# Mutating a minibinder against the methyltransferase RsmG

The target, ribosomal RNA small subunit methyltransferase G from Micromonosporaceae: MTHDDTAAGAAAGPGGTPPGPPPFRPDSPVPADDASTVVDGRAPSPADAVLPPELAGAARTLFGDRLDLAAAYAELLATDGVVRGLIGPREAPRIWDRHLLNCAAVAERIPEGATVLDVGSGAGLPGLVLAIARPDLTVTLIEPLARRTSFLIEAVQQLGLAKMVRVFRGRADEAATGSSGVAPLSGDVVTARAVAPLDRLSAWCLPLAVSGGRLIALKGASAADEIAEHAETVARLGGGEPQVHRCGEGVIDPPTIVVEIVRERMVGPARPKAPKRSRGGRSRRR

The starting minibinder, 64 residues long: SEKEAEEARFQQQIEELLKRIIKENEASDSPAKRERAKGQREYLDEKEAEYKKTGKPVSFSVIN

In silico complex, binder last:
Amino acid sequence: MTHDDTAAGAAAGPGGTPPGPPPFRPDSPVPADDASTVVDGRAPSPADAVLPPELAGAARTLFGDRLDLAAAYAELLATDGVVRGLIGPREAPRIWDRHLLNCAAVAERIPEGATVLDVGSGAGLPGLVLAIARPDLTVTLIEPLARRTSFLIEAVQQLGLAKMVRVFRGRADEAATGSSGVAPLSGDVVTARAVAPLDRLSAWCLPLAVSGGRLIALKGASAADEIAEHAETVARLGGGEPQVHRCGEGVIDPPTIVVEIVRERMVGPARPKAPKRSRGGRSRRR
Amino acid sequence: SEKEAEEARFQQQIEELLKRIIKENEASDSPAKRERAKGQREYLDEKEAEYKKTGKPVSFSVIN
Repeated sequence: MTHDDTAAGAAAGPGGTPPGPPPFRPDSPVPADDASTVVDGRAPSPADAVLPPELAGAARTLFGDRLDLAAAYAELLATDGVVRGLIGPREAPRIWDRHLLNCAAVAERIPEGATVLDVGSGAGLPGLVLAIARPDLTVTLIEPLARRTSFLIEAVQQLGLAKMVRVFRGRADEAATGSSGVAPLSGDVVTARAVAPLDRLSAWCLPLAVSGGRLIALKGASAADEIAEHAETVARLGGGEPQVHRCGEGVIDPPTIVVEIVRERMVGPARPKAPKRSRGGRSRRR
Repeated sequence: SEKEAEEARFQQQIEELLKRIIKENEASDSPAKRERAKGQREYLDEKEAEYKKTGKPVSFSVIN
């Protein structure tokens, strides 16, 4: 496994207005002897959104005529993403190579016209990148944290993607089972870029895939080891033999490593919680 | 229903956000942002027409 480059949050939408009344309340006091000279935090820098010249060839290849929209998303990540704490200060200079190009390379694995569910989308990685690169897709971003979903909603509206991208406010298991007024979700492809082990990703994601659909998990160098360790669990969850693919080969270096698992059997989520029946059951005759 | 009223208020907040974004993009010096505003206004018009036809609250690309 490479270093945890997916742990950083992702960006927030700009809205185009000055920062409103952000109700940020720091929980840790600043020591008095430091407070007067140093303000912790990095100011947003639009320069972090600038496409490095050495990456221009890859960006044109992966985004094509959608490159201007990718640049608009990079700007949202570098500004609102940093302000809202979804992009760490160390990740902001890496928006193009660590986030946009890395995620866009995965598009080569996605069937034409697919319905994509992006689990743990965060600031929209990889889901929003895929939607930008592939306007033929229908994408749902699955994210439980309200701060992150606020950014996703704003980004979708700012980027003009609202016809093809939706935000599901909730966990993957809630999306798979549905709730009052919300039908269960399913997709041709389920994507995830998370640090979770493959057995957990498979448990969350395979129930969201249609029969014959697939999980595409963005992984690092540990992909083969994770497959070896978790193959039996994946099979019990209804997954087929996991496959490793190197995406963007010859275009980006290093290529993006994905683990692809086809849902070969319809094994559902765990049964619903037991009903609360203790009062009612007592009043019945035996 | 209280959940339906809360959802309606949330969707209204998203609609107000979209209207603000459209106005900003229409006023932008960027030709790309002005072109984006055209698509965003078409989307808003489609949602308003959906509401007029069905009488049901519309969803602005958010579920649950």

The site centred on a target helix running through Ile153, Gln157 and Leu159, the following loop (Gly160 to Lys163), and a strand from Val165 to Arg169. The binder's first helix lay along the target helix, its second crossed the loop, and its tail paired with the strand through backbone hydrogen bonds.

All structures and outcomes here were computed by structure prediction, and none was measured. Each trial was compared with the baseline, the best design up to that point.

## 1. F60L

Phe60, in the binder's tail, only grazed the target's Gln157. If F60L were made, binding would probably be severely compromised. The variant could not be placed reliably on the target. So light a contact does not explain the loss, but the aromatic ring may have supported the binder's own fold or positioned its tail.

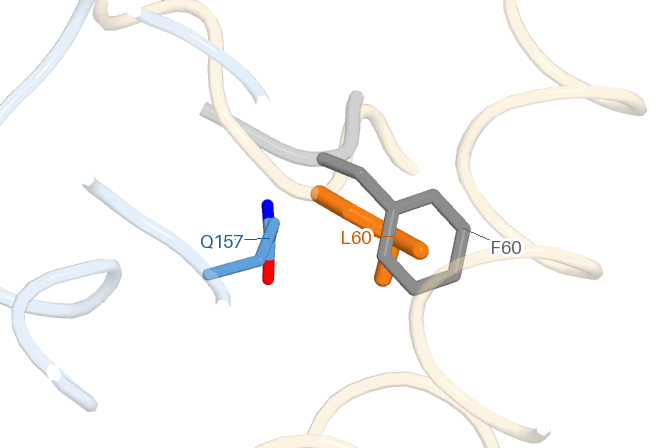
F60L near the target's Gln157, with the old side chain gray, the new one orange and target residues blue. Each close-up shows one of several predicted models, with close polar atoms joined by dashes; the description keeps to bonds found in a majority of the models.

## 2. E24V

Glu24, in the binder's first helix, had no consistent contact with the target. Introducing E24V was predicted to raise binding greatly, and it entered the baseline. Val24 made no lasting contact either, although the binder shifted on the target. The contacts leave the gain unexplained; replacing a charge with a small hydrophobic group may have changed how the binder's helices settled.

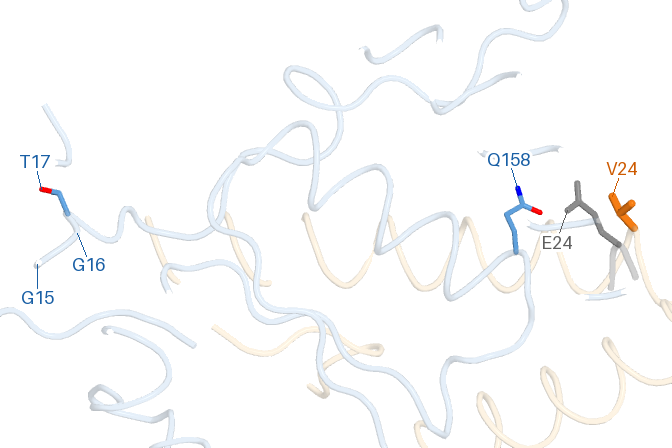
E24V with the target's Gly15, Gly16, Thr17 and Gln158.

## 3. Y43G

Tyr43, in the binder's second helix, rested against the target's Ala162 and Lys163. Introducing Y43G into the binder sharply lowered its predicted affinity, and no dependable bound arrangement emerged. A ring can cover an alanine and the hydrocarbon stem of a lysine. Glycine probably left that surface bare and may also have loosened the helix.

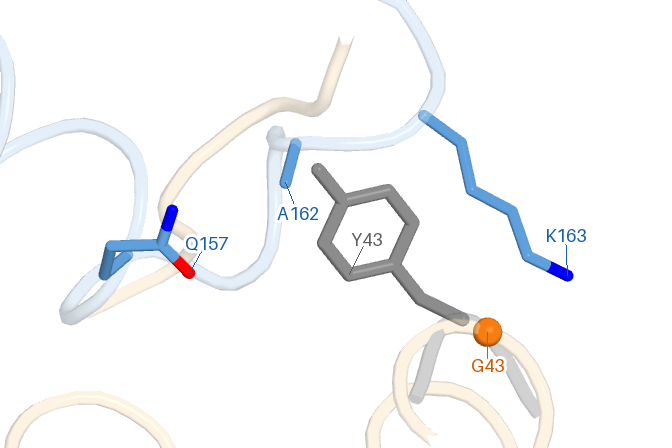
Y43G beside the target's Gln157, Ala162 and Lys163.

## 4. S61N

The binder's Ser61 touched the target's Ala162 and hydrogen-bonded to Gln157, while its backbone paired with Val167. If S61N were made, binding would probably be improved, so it was carried forward.

Asn61 kept those contacts, reached the target's Val156, and added hydrogen bonds to the backbone of Ala162 and Val165. Its amide can both donate and accept hydrogen bonds, which likely suited this exposed main chain. Elsewhere, the binder's Phe10 exchanged Arg169 for Ser150, and its Ile63 lost contact with Leu185.

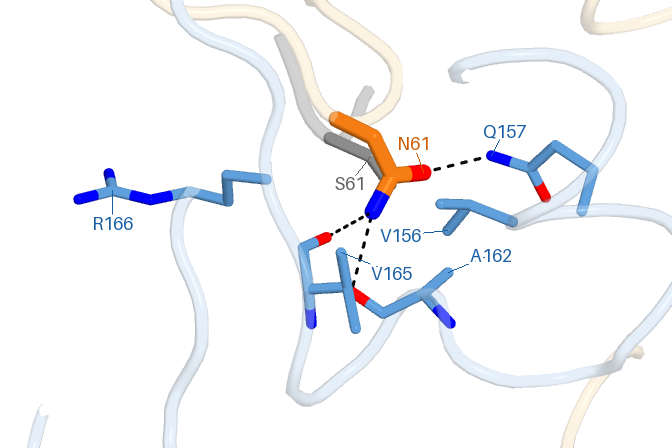
S61N among the target's Val156, Gln157, Ala162, Val165 and Arg166.

## 5. E7S + L18N + E42A + F60V

The binder's Glu7 and Glu42 formed salt bridges with the target's Arg169 and Lys163, respectively. Leu18 brushed the target's Gln157, and Phe60 brushed Ile153 and Gln157. Introducing these mutations was predicted to lower binding greatly, leaving the binder's placement uncertain. Losing the salt bridges may have contributed, but replacing Phe60 had already been costly alone, and the blame cannot be divided.

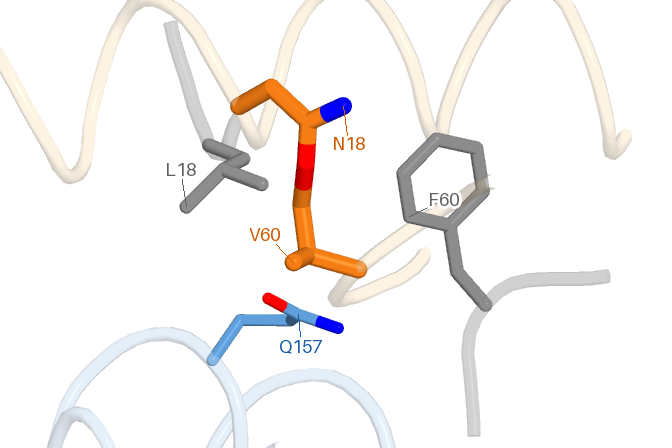
F60V and L18N near the target's Gln157.

## 6. I21M + A32E + S59F + N61P

The binder's Ile21 lay against the target's Gln157 and Gln158, and Ala32 just reached Asp68. Ser59 had no regular partner, while Asn61 bonded to the target's helix, loop and strand. Introducing this set into the binder cut its predicted affinity drastically, with no reliable complex. Proline lacks both asparagine's side-chain amide and a backbone NH, and Glu32 might have repelled the target's Asp68, though neither effect was isolated.

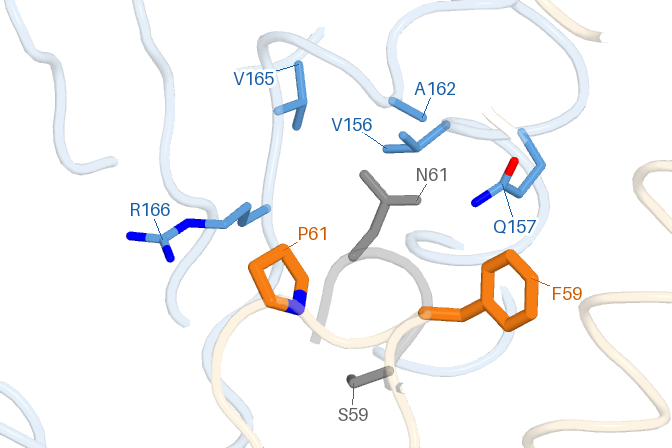
N61P and S59F with the target's Val156, Gln157, Ala162, Val165 and Arg166.

## 7. Y43V

The binder's Tyr43 still covered the target's Ala162 and Lys163. If Y43V were made, binding would probably be badly compromised. The prediction settled on no convincing placement. Together with the glycine result, this suggested that a small hydrophobic group could not replace the ring's broad surface. Valine is also a relatively poor helix former.

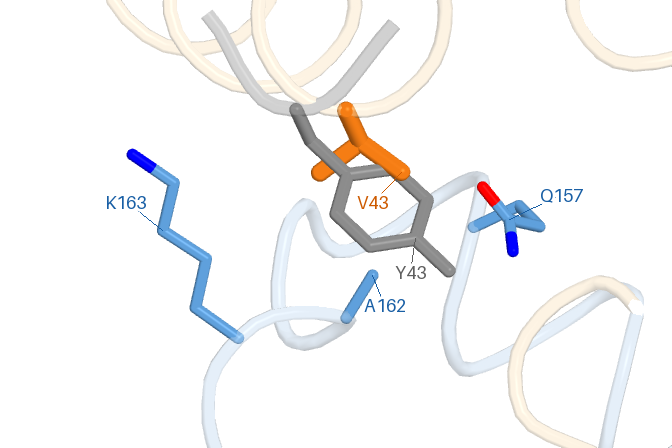
Y43V beside the target's Gln157, Ala162 and Lys163.

## 8. L18F + Y43P + F60M + N61V

The binder's Leu18 and Phe60 lightly touched the target helix, Tyr43 lay over the loop, and Asn61 held its hydrogen-bond network. Introducing these mutations was expected to lower binding greatly, and no trustworthy complex resulted. There were several plausible causes: proline disrupts helices, valine cannot make side-chain hydrogen bonds, and both replaced aromatic residues had been sensitive in single mutations.

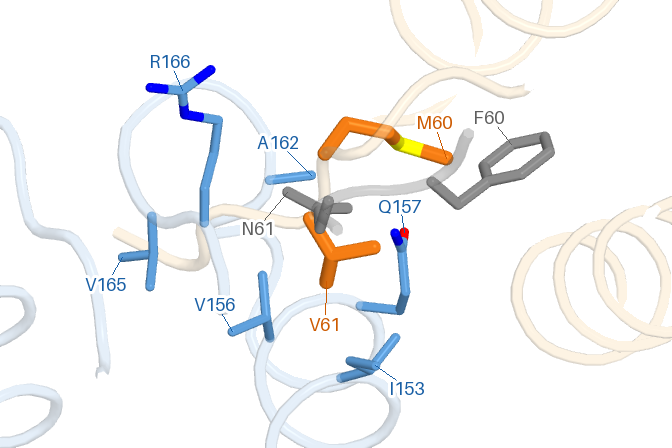
N61V and F60M with the target's Ile153, Val156, Gln157 and Val165 to Arg166.

## 9. I21V + R36N + E46D + I63V

The binder's Ile21 contacted the target's Gln157 and Gln158. Arg36 formed a salt bridge with Asp68 and leaned on Leu159 and Gly160, while Glu46 paired with Lys163. Ile63 sat against the target's Arg166 and Phe168, with backbone bonds to Val167 and Arg169. Introducing this set into the binder raised its predicted affinity, and all four mutations joined the baseline.

Asn36 gave up the salt bridge but hydrogen-bonded to the target's Arg66 and the backbone of Leu159, staying against Gly160. Val21, Asp46 and Val63 kept their predecessors' partners, except for the backbone bond to Arg169. The binder's Ile14 gained contact with the target's Glu154, and Leu17 with Gln157 and Gln158. Shorter side chains may have let the helices sit closer, but no single mutation can take the credit.

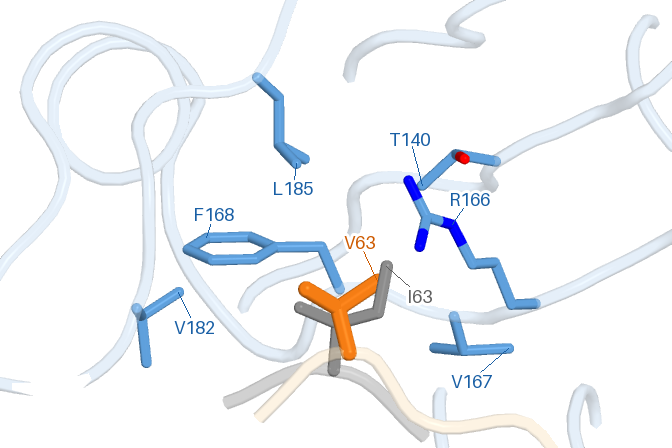
I63V near the target's Arg166, Val167, Phe168 and Leu185.

## 10. F10V + S30N + S59L + N61K

The binder's Phe10 rested on the target's Ser150 and Ile153, and Ser30 hydrogen-bonded to Asp68. Ser59 lacked a stable contact, whereas Asn61 bridged the target's helix and strand. If these mutations were made, binding would probably be greatly weakened. No clear placement was found. Valine may have covered too little of the target helix, and lysine probably could not reproduce Asn61's bonds, but the effects were not separated.

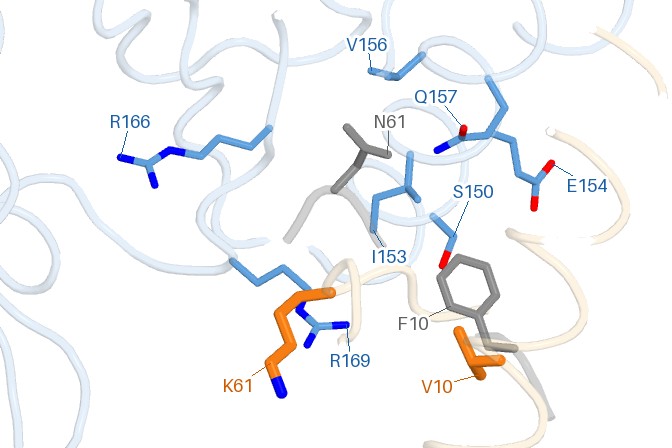
N61K and F10V with the target's Ser150, Ile153, Val156, Gln157 and Arg166.

## 11. N36M

The binder's Asn36 hydrogen-bonded to the target's Arg66 and Leu159 backbone, and touched Gly160. Introducing N36M was predicted to lower binding. Met36 lay against Leu159 and Gly160 without those hydrogen bonds, and the binder shifted. Its Leu17 and Val21 lost the target's Gln157, and its Ser30 lost Asp68. Hydrophobic contact alone apparently could not replace a short polar anchor.

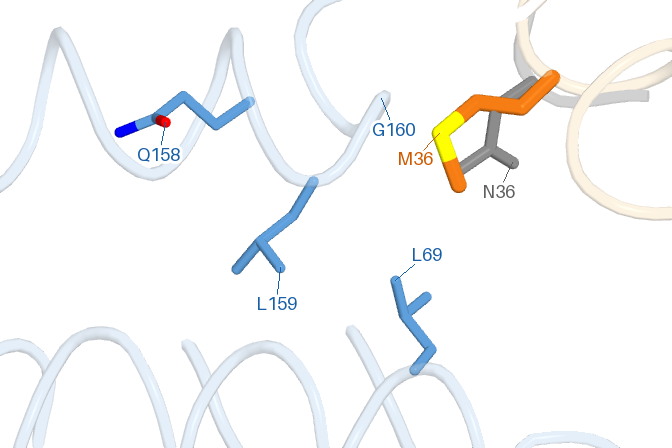
N36M with the target's Leu69, Gln158, Leu159 and Gly160.

## 12. V63I

The binder's Val63 touched the target's Arg166 and Phe168 and paired with the backbone of Val167. Introducing V63I into the binder kept its predicted affinity about the same, so Val63 stayed. Ile63 reached the target's Leu185 and regained the backbone bond to Arg169, while the binder's Asn64 lost its packing against that arginine. Either branched residue seemed to suit the strand pairing, so I63V probably did not drive the gain in trial 9.

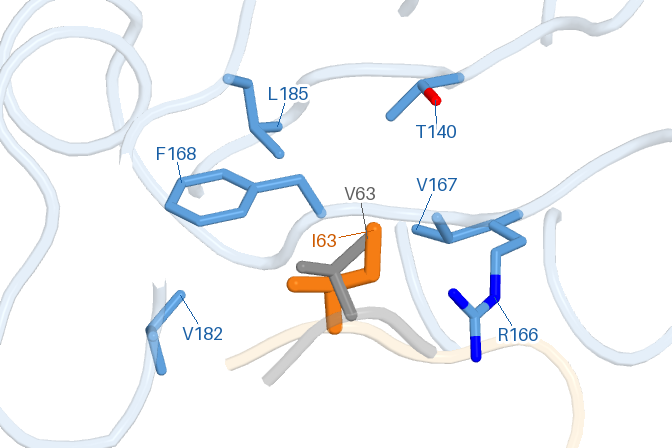
V63I near the target's Arg166, Val167, Phe168 and Leu185.

## 13. N36Y

The binder's Asn36 linked the target's Arg66 to Leu159 and Gly160. If N36Y were made, binding would probably be severely compromised. Tyr36 lost those partners and contacted the target's Leu69 instead. The binder's Val21, Ser30 and Ala32 lost Gln157, Asp68 and Arg66, respectively, although Val63 gained packing with Val167. The ring was probably too bulky to sit where asparagine had, and, as with methionine, the anchoring hydrogen bonds disappeared.

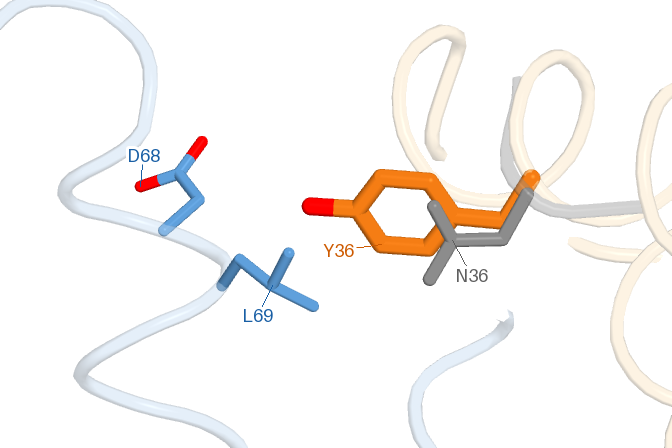
N36Y beside the target's Asp68 and Leu69.

## 14. E7A + F10I + L18M + N36D

The binder's Glu7 paired with the target's Arg169, Phe10 covered Ser150 and Ile153, and Leu18 skimmed Gln157 and Ala162. Asn36 bonded to Arg66 and Leu159. Introducing these mutations was predicted to lower binding steeply, with no credible bound position. Aspartate matches asparagine in size but cannot donate a side-chain hydrogen bond to a backbone carbonyl. Losing the salt bridge or the ring could equally have been responsible.

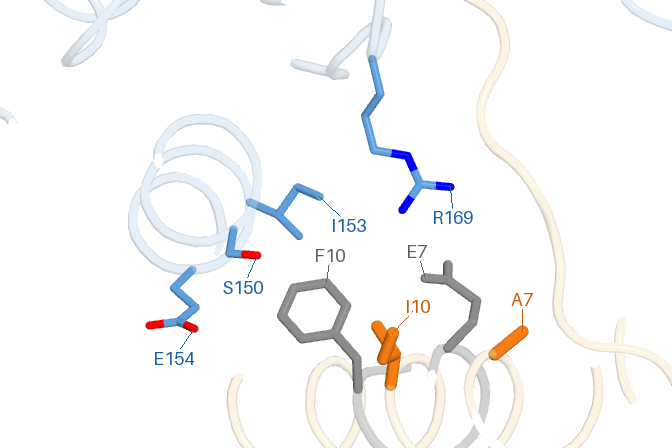
F10I and E7A with the target's Ser150, Ile153, Glu154 and Arg169.

## 15. L17I + E42R + N61S + V62L

The binder's Leu17 lay along the target's Glu154, Gln157 and Gln158, and Glu42 made only slight contact with Lys163. Asn61 held its network, and Val62 nestled against the target's Ile153 and Arg169. Introducing this set into the binder greatly lowered its predicted affinity and left its position unresolved. Serine had been workable at position 61 earlier, so that reversion probably did not explain everything. Arg42 may have repelled the target's Lys163, or the reshaped hydrophobic side chains may have fitted poorly.

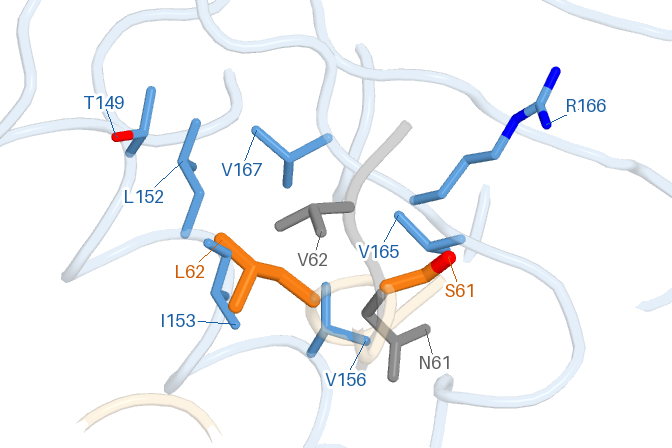
N61S and V62L with the target's Leu152, Ile153, Val156 and Val165 to Val167.

## The resulting design

The best design came from trial 9 and carried I21V + E24V + R36N + E46D + S61N + I63V. Its interface was modelled with confidence, and its predicted binding was far better than at the start.

Final sequence: SEKEAEEARFQQQIEELLKRVIKVNEASDSPAKRENAKGQREYLDDKEAEYKKTGKPVSFNVVN

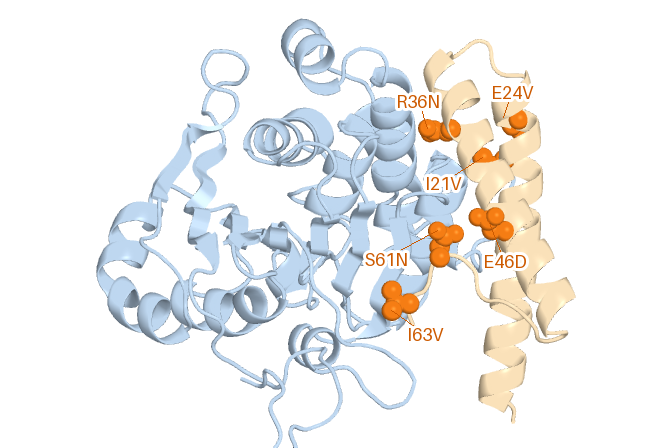
The final complex, with the target pale blue, the binder pale orange and the side chains changed from the start as orange spheres.

## What this target wants from a binder

The predictions favored a binder that gripped the target's helix, loop and strand together. Hydrophobic side chains at binder positions 10, 14, 17 and 21 lined the target helix from Ser150 to Gln158. At the loop, binder Gln40 bonded to the Gln157 backbone and Tyr43 covered Ala162 and Lys163. The tail paired with the target's Val167 and Arg169, with valine at 62 and either valine or isoleucine at 63. Acidic residues at 7 and 46 met the target's Arg169 and Lys163, though their individual value was not isolated.

The predictions also favored asparagine at binder positions 36 and 61, where a compact amide could reach the target's backbone. Phe60 and Val24 mattered despite little or no direct contact. The changes to avoid were shrinking Tyr43, replacing Phe60, and putting a large hydrophobic side chain at 36.